# A minibinder against type II secretion system protein E

An arginine stands at one end of this binding site, offering a charged tip and a long aliphatic stem. Beside it runs an exposed β-strand, followed by a largely nonpolar helical surface. The target is type II secretion system protein E from the Terrabacteria group, and the binder has 77 residues. All structures and binding effects here are computed; no binder has been made or tested.

Target sequence: MVMMAGMELPLKAIREQVASSIELIIHQERLKDGTRKVVKVSEVQGMEGDTIVMQDLFVFHYAGIQNGIVKGNLKATGLRPQFLSKLTANGIEIPESVFEK

Starting binder: ENDEVENLAAAVALTAILAAAAGNKKAKKNAKKLTKGFKKLFKKNAKNVEEDDNGNTTIIVPIDAIMDVLKNVLKDS

The binder's second strand pairs with the target's backbone at L24, I26 and Q28. Its first helix lies over target R36, V38 and F58, and its third meets target F83, K86, L87, N90 and I92. Each step is compared with the baseline, the best design so far.

## Step 1: I59G + I60V

The I59G + I60V variant is predicted to reduce affinity. On the binder's pairing strand, G59 keeps the backbone hydrogen bond to target I26, while V60 trades target Q17 for P10 and I25. Glycine's flexibility may loosen the strand, although the two substitutions are not separated here.

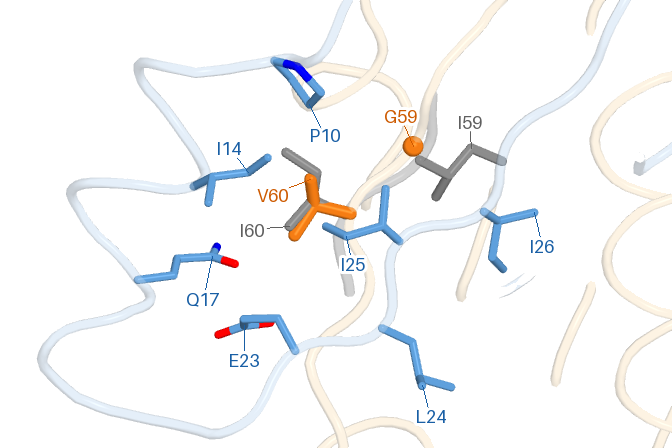
I60V and I59G near target E23, L24, I25 and I26, with old side chains gray, new ones orange and target residues blue. Dashes in these pictures mark polar contacts in a single prediction; the text follows the consensus of the predictions, so the two can differ.

## Step 2: M67H

With M67H, modelled binding gets worse. Methionine on the third helix lies against target K86, L87 and N90. Histidine reaches only L87 and N90, and binder K71 loses its hold on N90, including a hydrogen bond. A rigid ring may fit poorly here and disturb its neighbor.

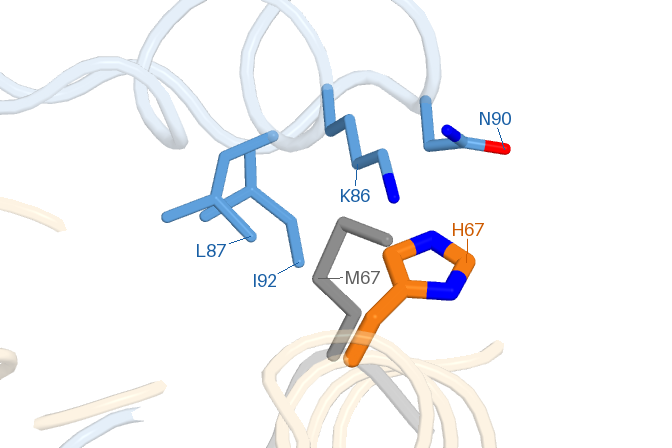
M67H beside target K86, L87, N90 and I92.

## Step 3: I60K + L70M

Introduced together, I60K + L70M have essentially no effect on predicted binding. Lysine on the pairing strand exchanges target I14, Q17 and E23 for I25. On the third helix, methionine preserves leucine's nonpolar contact with target I92. The baseline is unchanged.

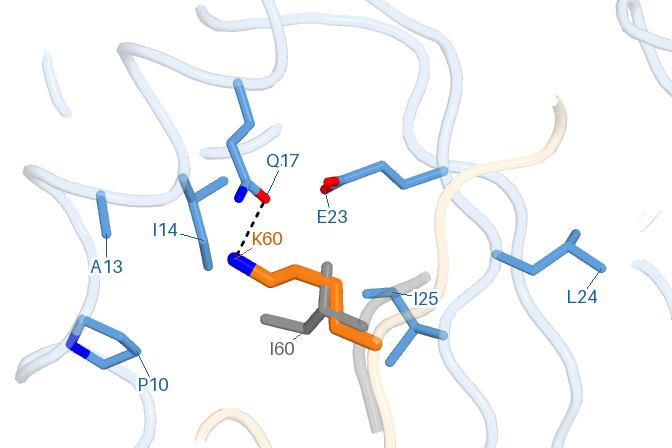
I60K with target I14, Q17, E23 and I25.

## Step 4: E50D + N56D

The E50D + N56D variant is computed to be affinity-neutral. Shortening residue 50 on the first strand releases target P10, which binder V49 picks up. D56 adds contact with target H27 but places a negative charge near E29. These gains and costs may cancel, and neither substitution is kept.

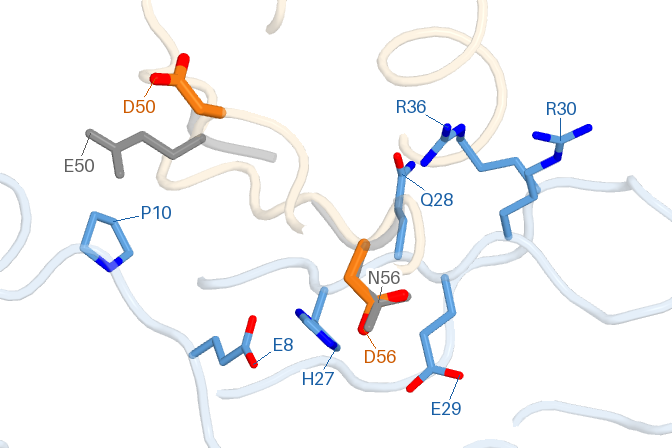
N56D and E50D with target P10, H27 and E29.

## Step 5: T58D + M67Q

For T58D + M67Q, predicted binding stays about where it was. D58 on the pairing strand retains the hydrogen bond to target H27 and also rests against P10 and I25. Q67 gives up target K86 but hydrogen-bonds to N90, so a flexible polar side chain appears acceptable there. The baseline stands.

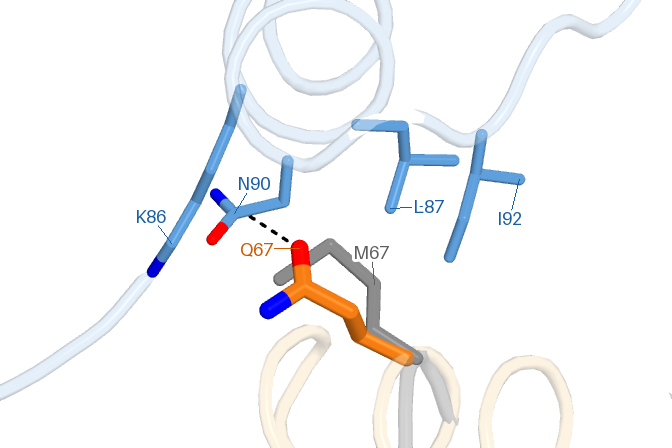
M67Q beside target K86, L87 and N90.

## Step 6: I60V + M67I

In this binder, I60V + M67I leave modelled binding much the same and are not adopted. V60 again swaps target Q17 for P10, and I67 adds target I92 to methionine's contacts. Since valine is tolerated here, suspicion for the loss in step 1 falls on I59G.

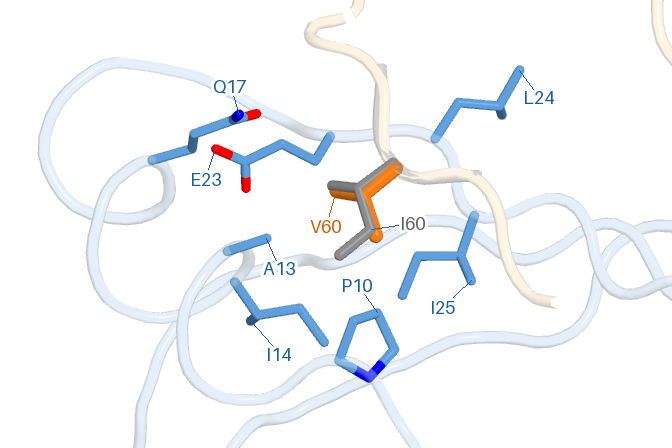
I60V with target P10, I14, Q17 and E23.

## Step 7: E51N + M67L

The E51N + M67L variant is neutral for predicted affinity and is set aside. The first strand loses its salt bridge to target R36, binder T57 loses its side-chain hydrogen bond to target Q28, and L67 no longer reaches target K86. None of these contacts seems essential, so losing K86 is unlikely to explain the histidine result by itself.

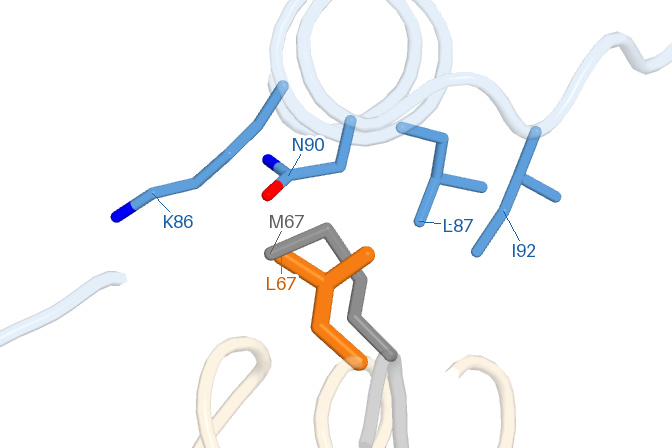
M67L near target K86, L87 and N90.

## Step 8: K71R

With K71R, computed binding holds steady. Arginine on the third helix keeps lysine's hydrogen bond to target N90, though it packs less against that residue, and binder A21 gains contact with target P95. Either long donor seems to serve, and the starting design remains the baseline.

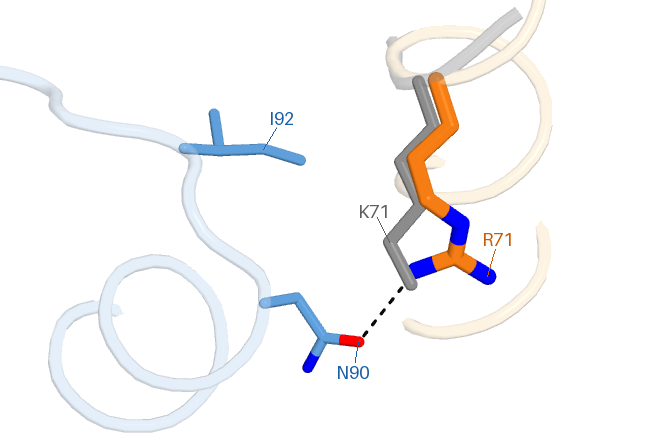
K71R beside target N90 and I92.

## Step 9: E1S + T57V

Together, E1S + T57V improve predicted binding and become the baseline. Residue 1 has no lasting target contact in either form. On the pairing strand, V57 keeps the backbone bond to target Q28 but lacks threonine's side-chain hydrogen bond. Valine's strong preference for strands may help, but the contacts show no gain and neither substitution can be credited alone.

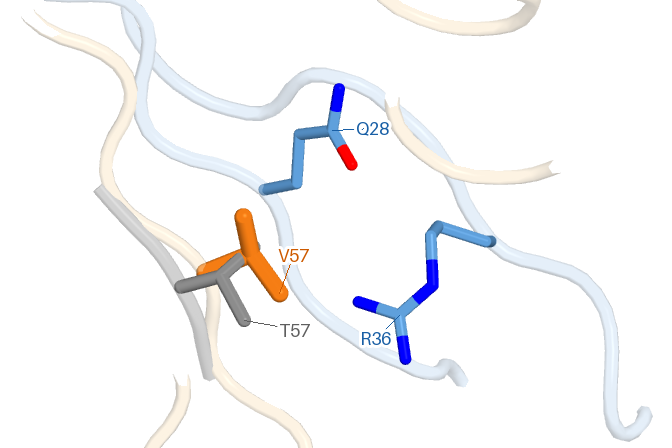
T57V with target Q28 and R36.

## Step 10: E6M + V57E

The E6M + V57E variant is expected to lower affinity and is discarded. On the first helix, E6 packs against target R36 and forms a salt bridge with it; methionine gives up both and leans on target Q28. E57 makes its own salt bridge to R36, which apparently does not compensate for uncovering the arginine, removing the valine, or both.

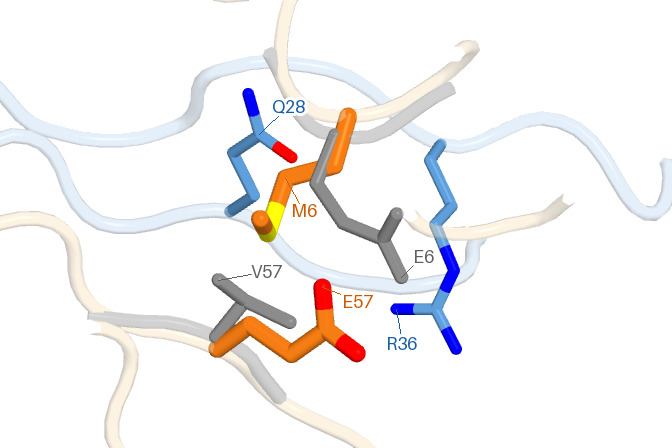
V57E and E6M around target Q28 and R36.

## Step 11: A9V

With A9V, predicted binding gets better. Alanine on the first helix only grazes target Q28, R36 and V38, whereas valine sits against Q28, R36 and K37. Its extra methyl groups probably fill a gap among the aliphatic stems of these polar residues. V9 joins the baseline.

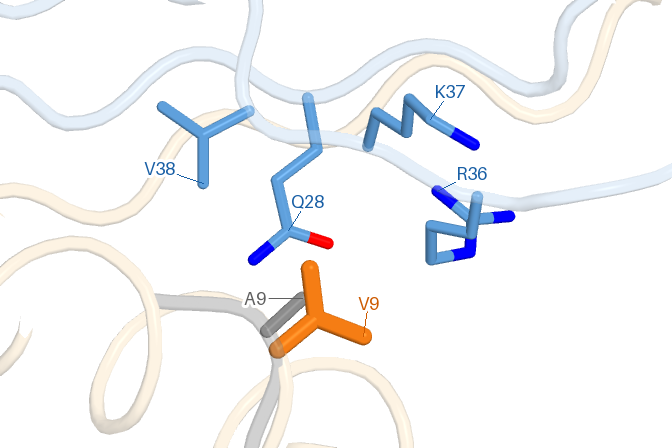
A9V among target Q28, R36, K37 and V38.

## Step 12: E6I + E50T

Added to this baseline, E6I + E50T improve modelled binding, and both are carried forward. I6 keeps the backbone hydrogen bond to target Q28 and, unlike methionine, still packs on R36. Its salt bridge is gone, but that of binder E51, which had lapsed, returns. Residue 50 makes no persistent contact before or after. Nonpolar cover for the arginine with a charge supplied nearby is a plausible explanation, though the pair is not separated.

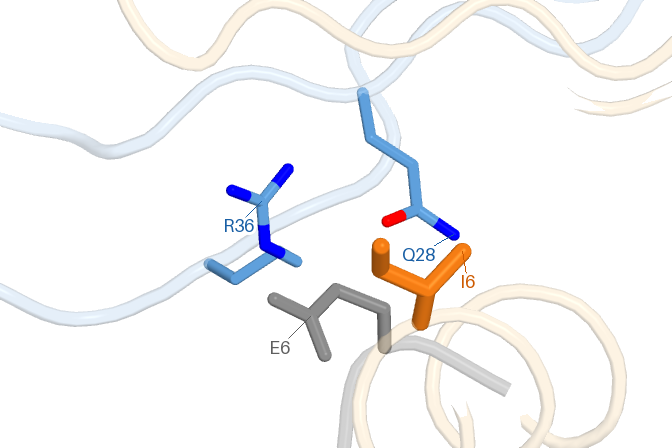
E6I beside target Q28 and R36.

## Step 13: A10M + I17L

The A10M + I17L variant is predicted to reduce affinity sharply and is rejected. These first-helix positions lose their respective contacts with target I26 and F58, and binder L14 and F42 also leave I26. New contacts appear around the binder's strands, such as N48 with target Q17, suggesting a shifted pose.

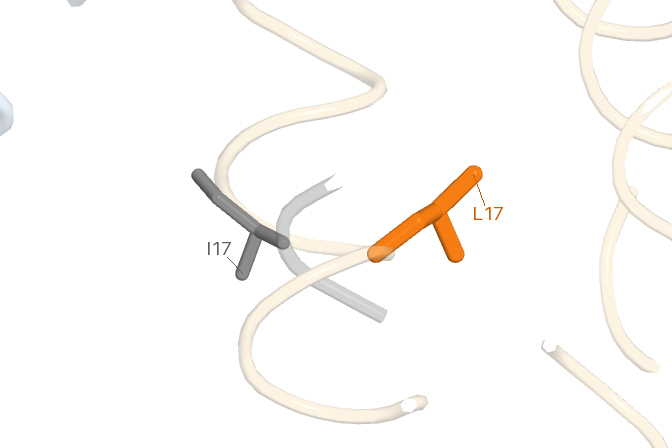
I17L, with the old binder laid onto the new pose and no target residue close enough to draw.

## Step 14: S77Q

For S77Q, expected binding stays where it was. Neither serine nor glutamine at the binder's C-terminus engages the target steadily, and serine is retained.

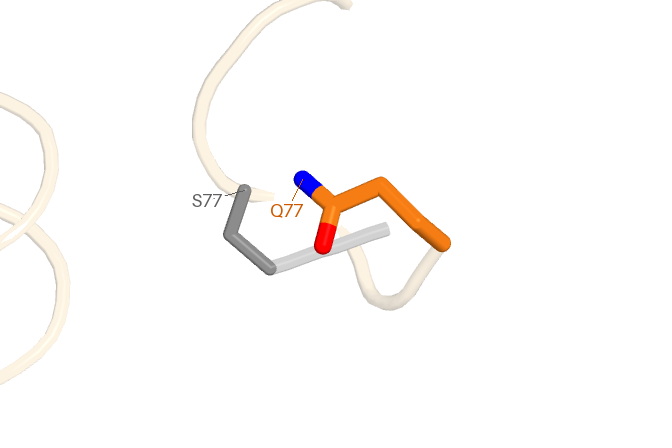
S77Q, with the old binder overlaid on the new pose and no target residue within drawing range.

## Step 15: A10M

On its own, A10M severely impairs predicted binding. Alanine fits against target I26, while methionine finds no stable partner. Binder L18, V61 and P62 lose target I94, L24 and E23 respectively, although binder I63 and I66 pick up L24. The long side chain probably wedges the surfaces apart. This substitution could account for step 13, leaving the effect of I17L unknown, and A10 stays.

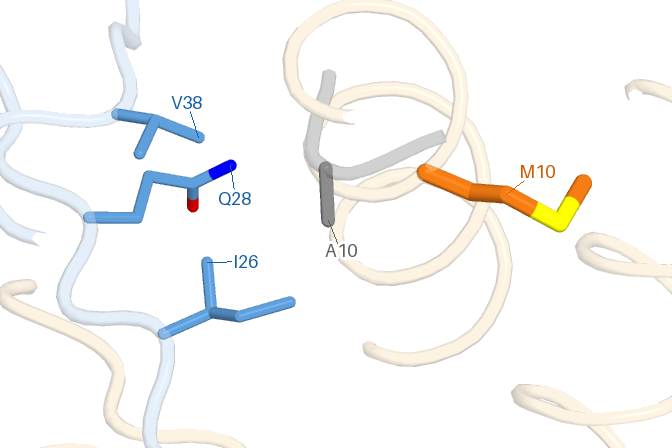
A10M near target I26, Q28 and V38.

## Step 16: E4D + G37K

The E4D + G37K variant brings a large drop in computed affinity and is not kept. Neither position, in the first and second helices respectively, holds a target contact before or after. Binder N24 and P62 lose target P95 and E23, and binder I66 gains L24. These shifts do not explain so large a change; an effect on the binder's fold is possible.

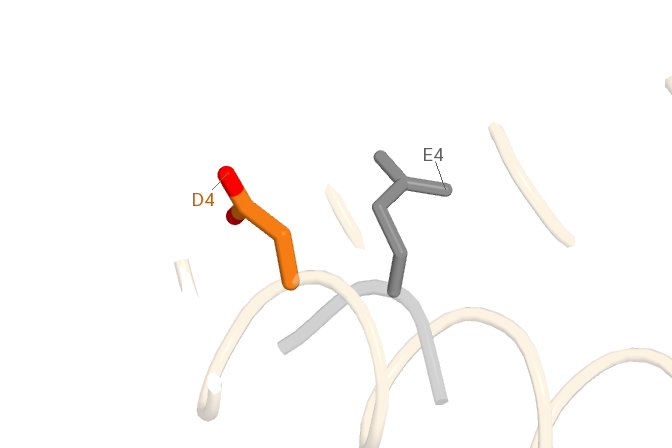
E4D, with no target residue near enough to show.

## Step 17: F42M + V61W

With F42M + V61W, modelled binding gets far worse, and the baseline stands. Methionine on the second helix loses phenylalanine's contact with target I26. W61 keeps the strand's backbone bond to target L24 but not valine's packing against it. Tryptophan may be too bulky, though either substitution could be responsible.

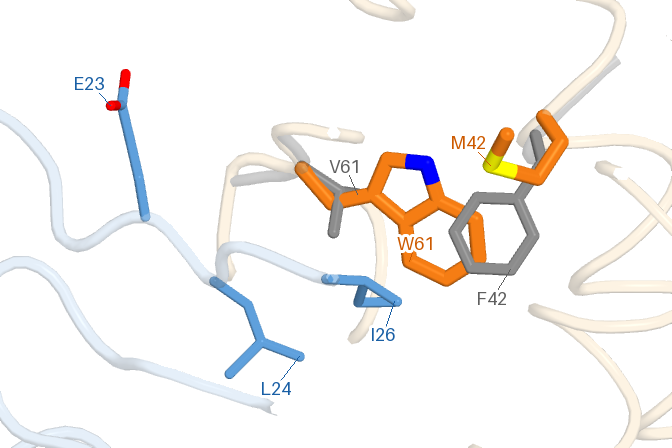
V61W and F42M with target E23, L24 and I26.

## Step 18: M67I

Introduced alone, M67I has little effect on predicted binding. In this baseline methionine already touches target K86, L87, N90 and I92, and isoleucine does likewise, while binder K71 loses its packing on N90. The two aliphatic side chains seem interchangeable, and M67 remains.

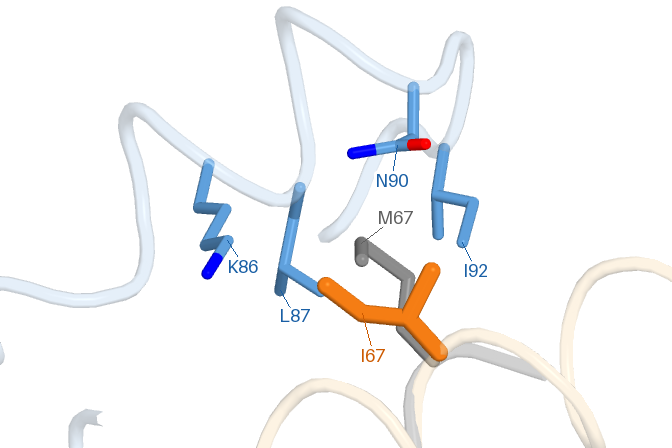
M67I against target K86, L87, N90 and I92.

## The resulting design

The best design is that of step 12, carrying E1S + E6I + A9V + E50T + T57V. Its interface is modelled with confidence, and it is predicted to bind far better than the starting design.

Final binder: SNDEVINLVAAVALTAILAAAAGNKKAKKNAKKLTKGFKKLFKKNAKNVTEDDNGNVTIIVPIDAIMDVLKNVLKDS

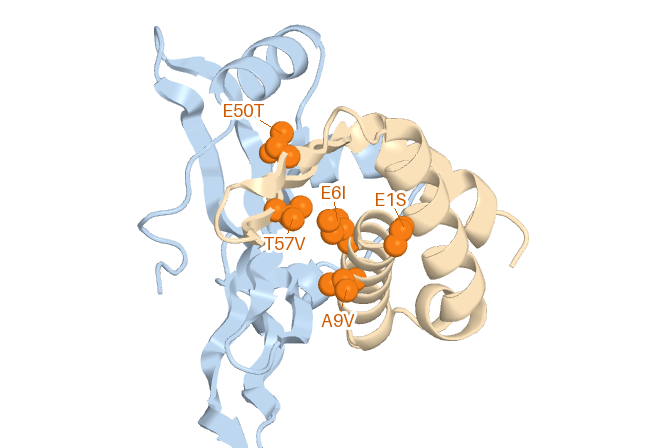
The final complex, with the target pale blue, the binder pale orange and side chains that differ from the start as orange spheres.

## What this target wants

The predictions favor a binder that pairs its backbone with target I22, L24, I26 and Q28, using positions 63, 61, 59 and 57. The best design has valine or isoleucine at all four. Variants with glycine at 59, glutamate at 57 or tryptophan at 61 fare worse, each alongside a second substitution.

Around target R36, the models favor branched nonpolar side chains: valine at binder position 9 and, less certainly, isoleucine at 6, with E51 supplying a salt bridge. Target I26 appears to need a close fit, with a small residue at binder position 10 and L14 and F42 alongside; methionine at 10 is the clearest choice to avoid. Binder I17 and L18 extend the nonpolar contact to target F58 and I94.

The helical surface near target L87, N90 and I92 is more forgiving. Binder position 67 accepts aliphatic residues or glutamine but disfavors histidine, 70 takes leucine or methionine, and 71 takes lysine or arginine as a donor to N90. Positions away from the interface still call for care, since changing binder E4 and G37 together carries a heavy predicted cost.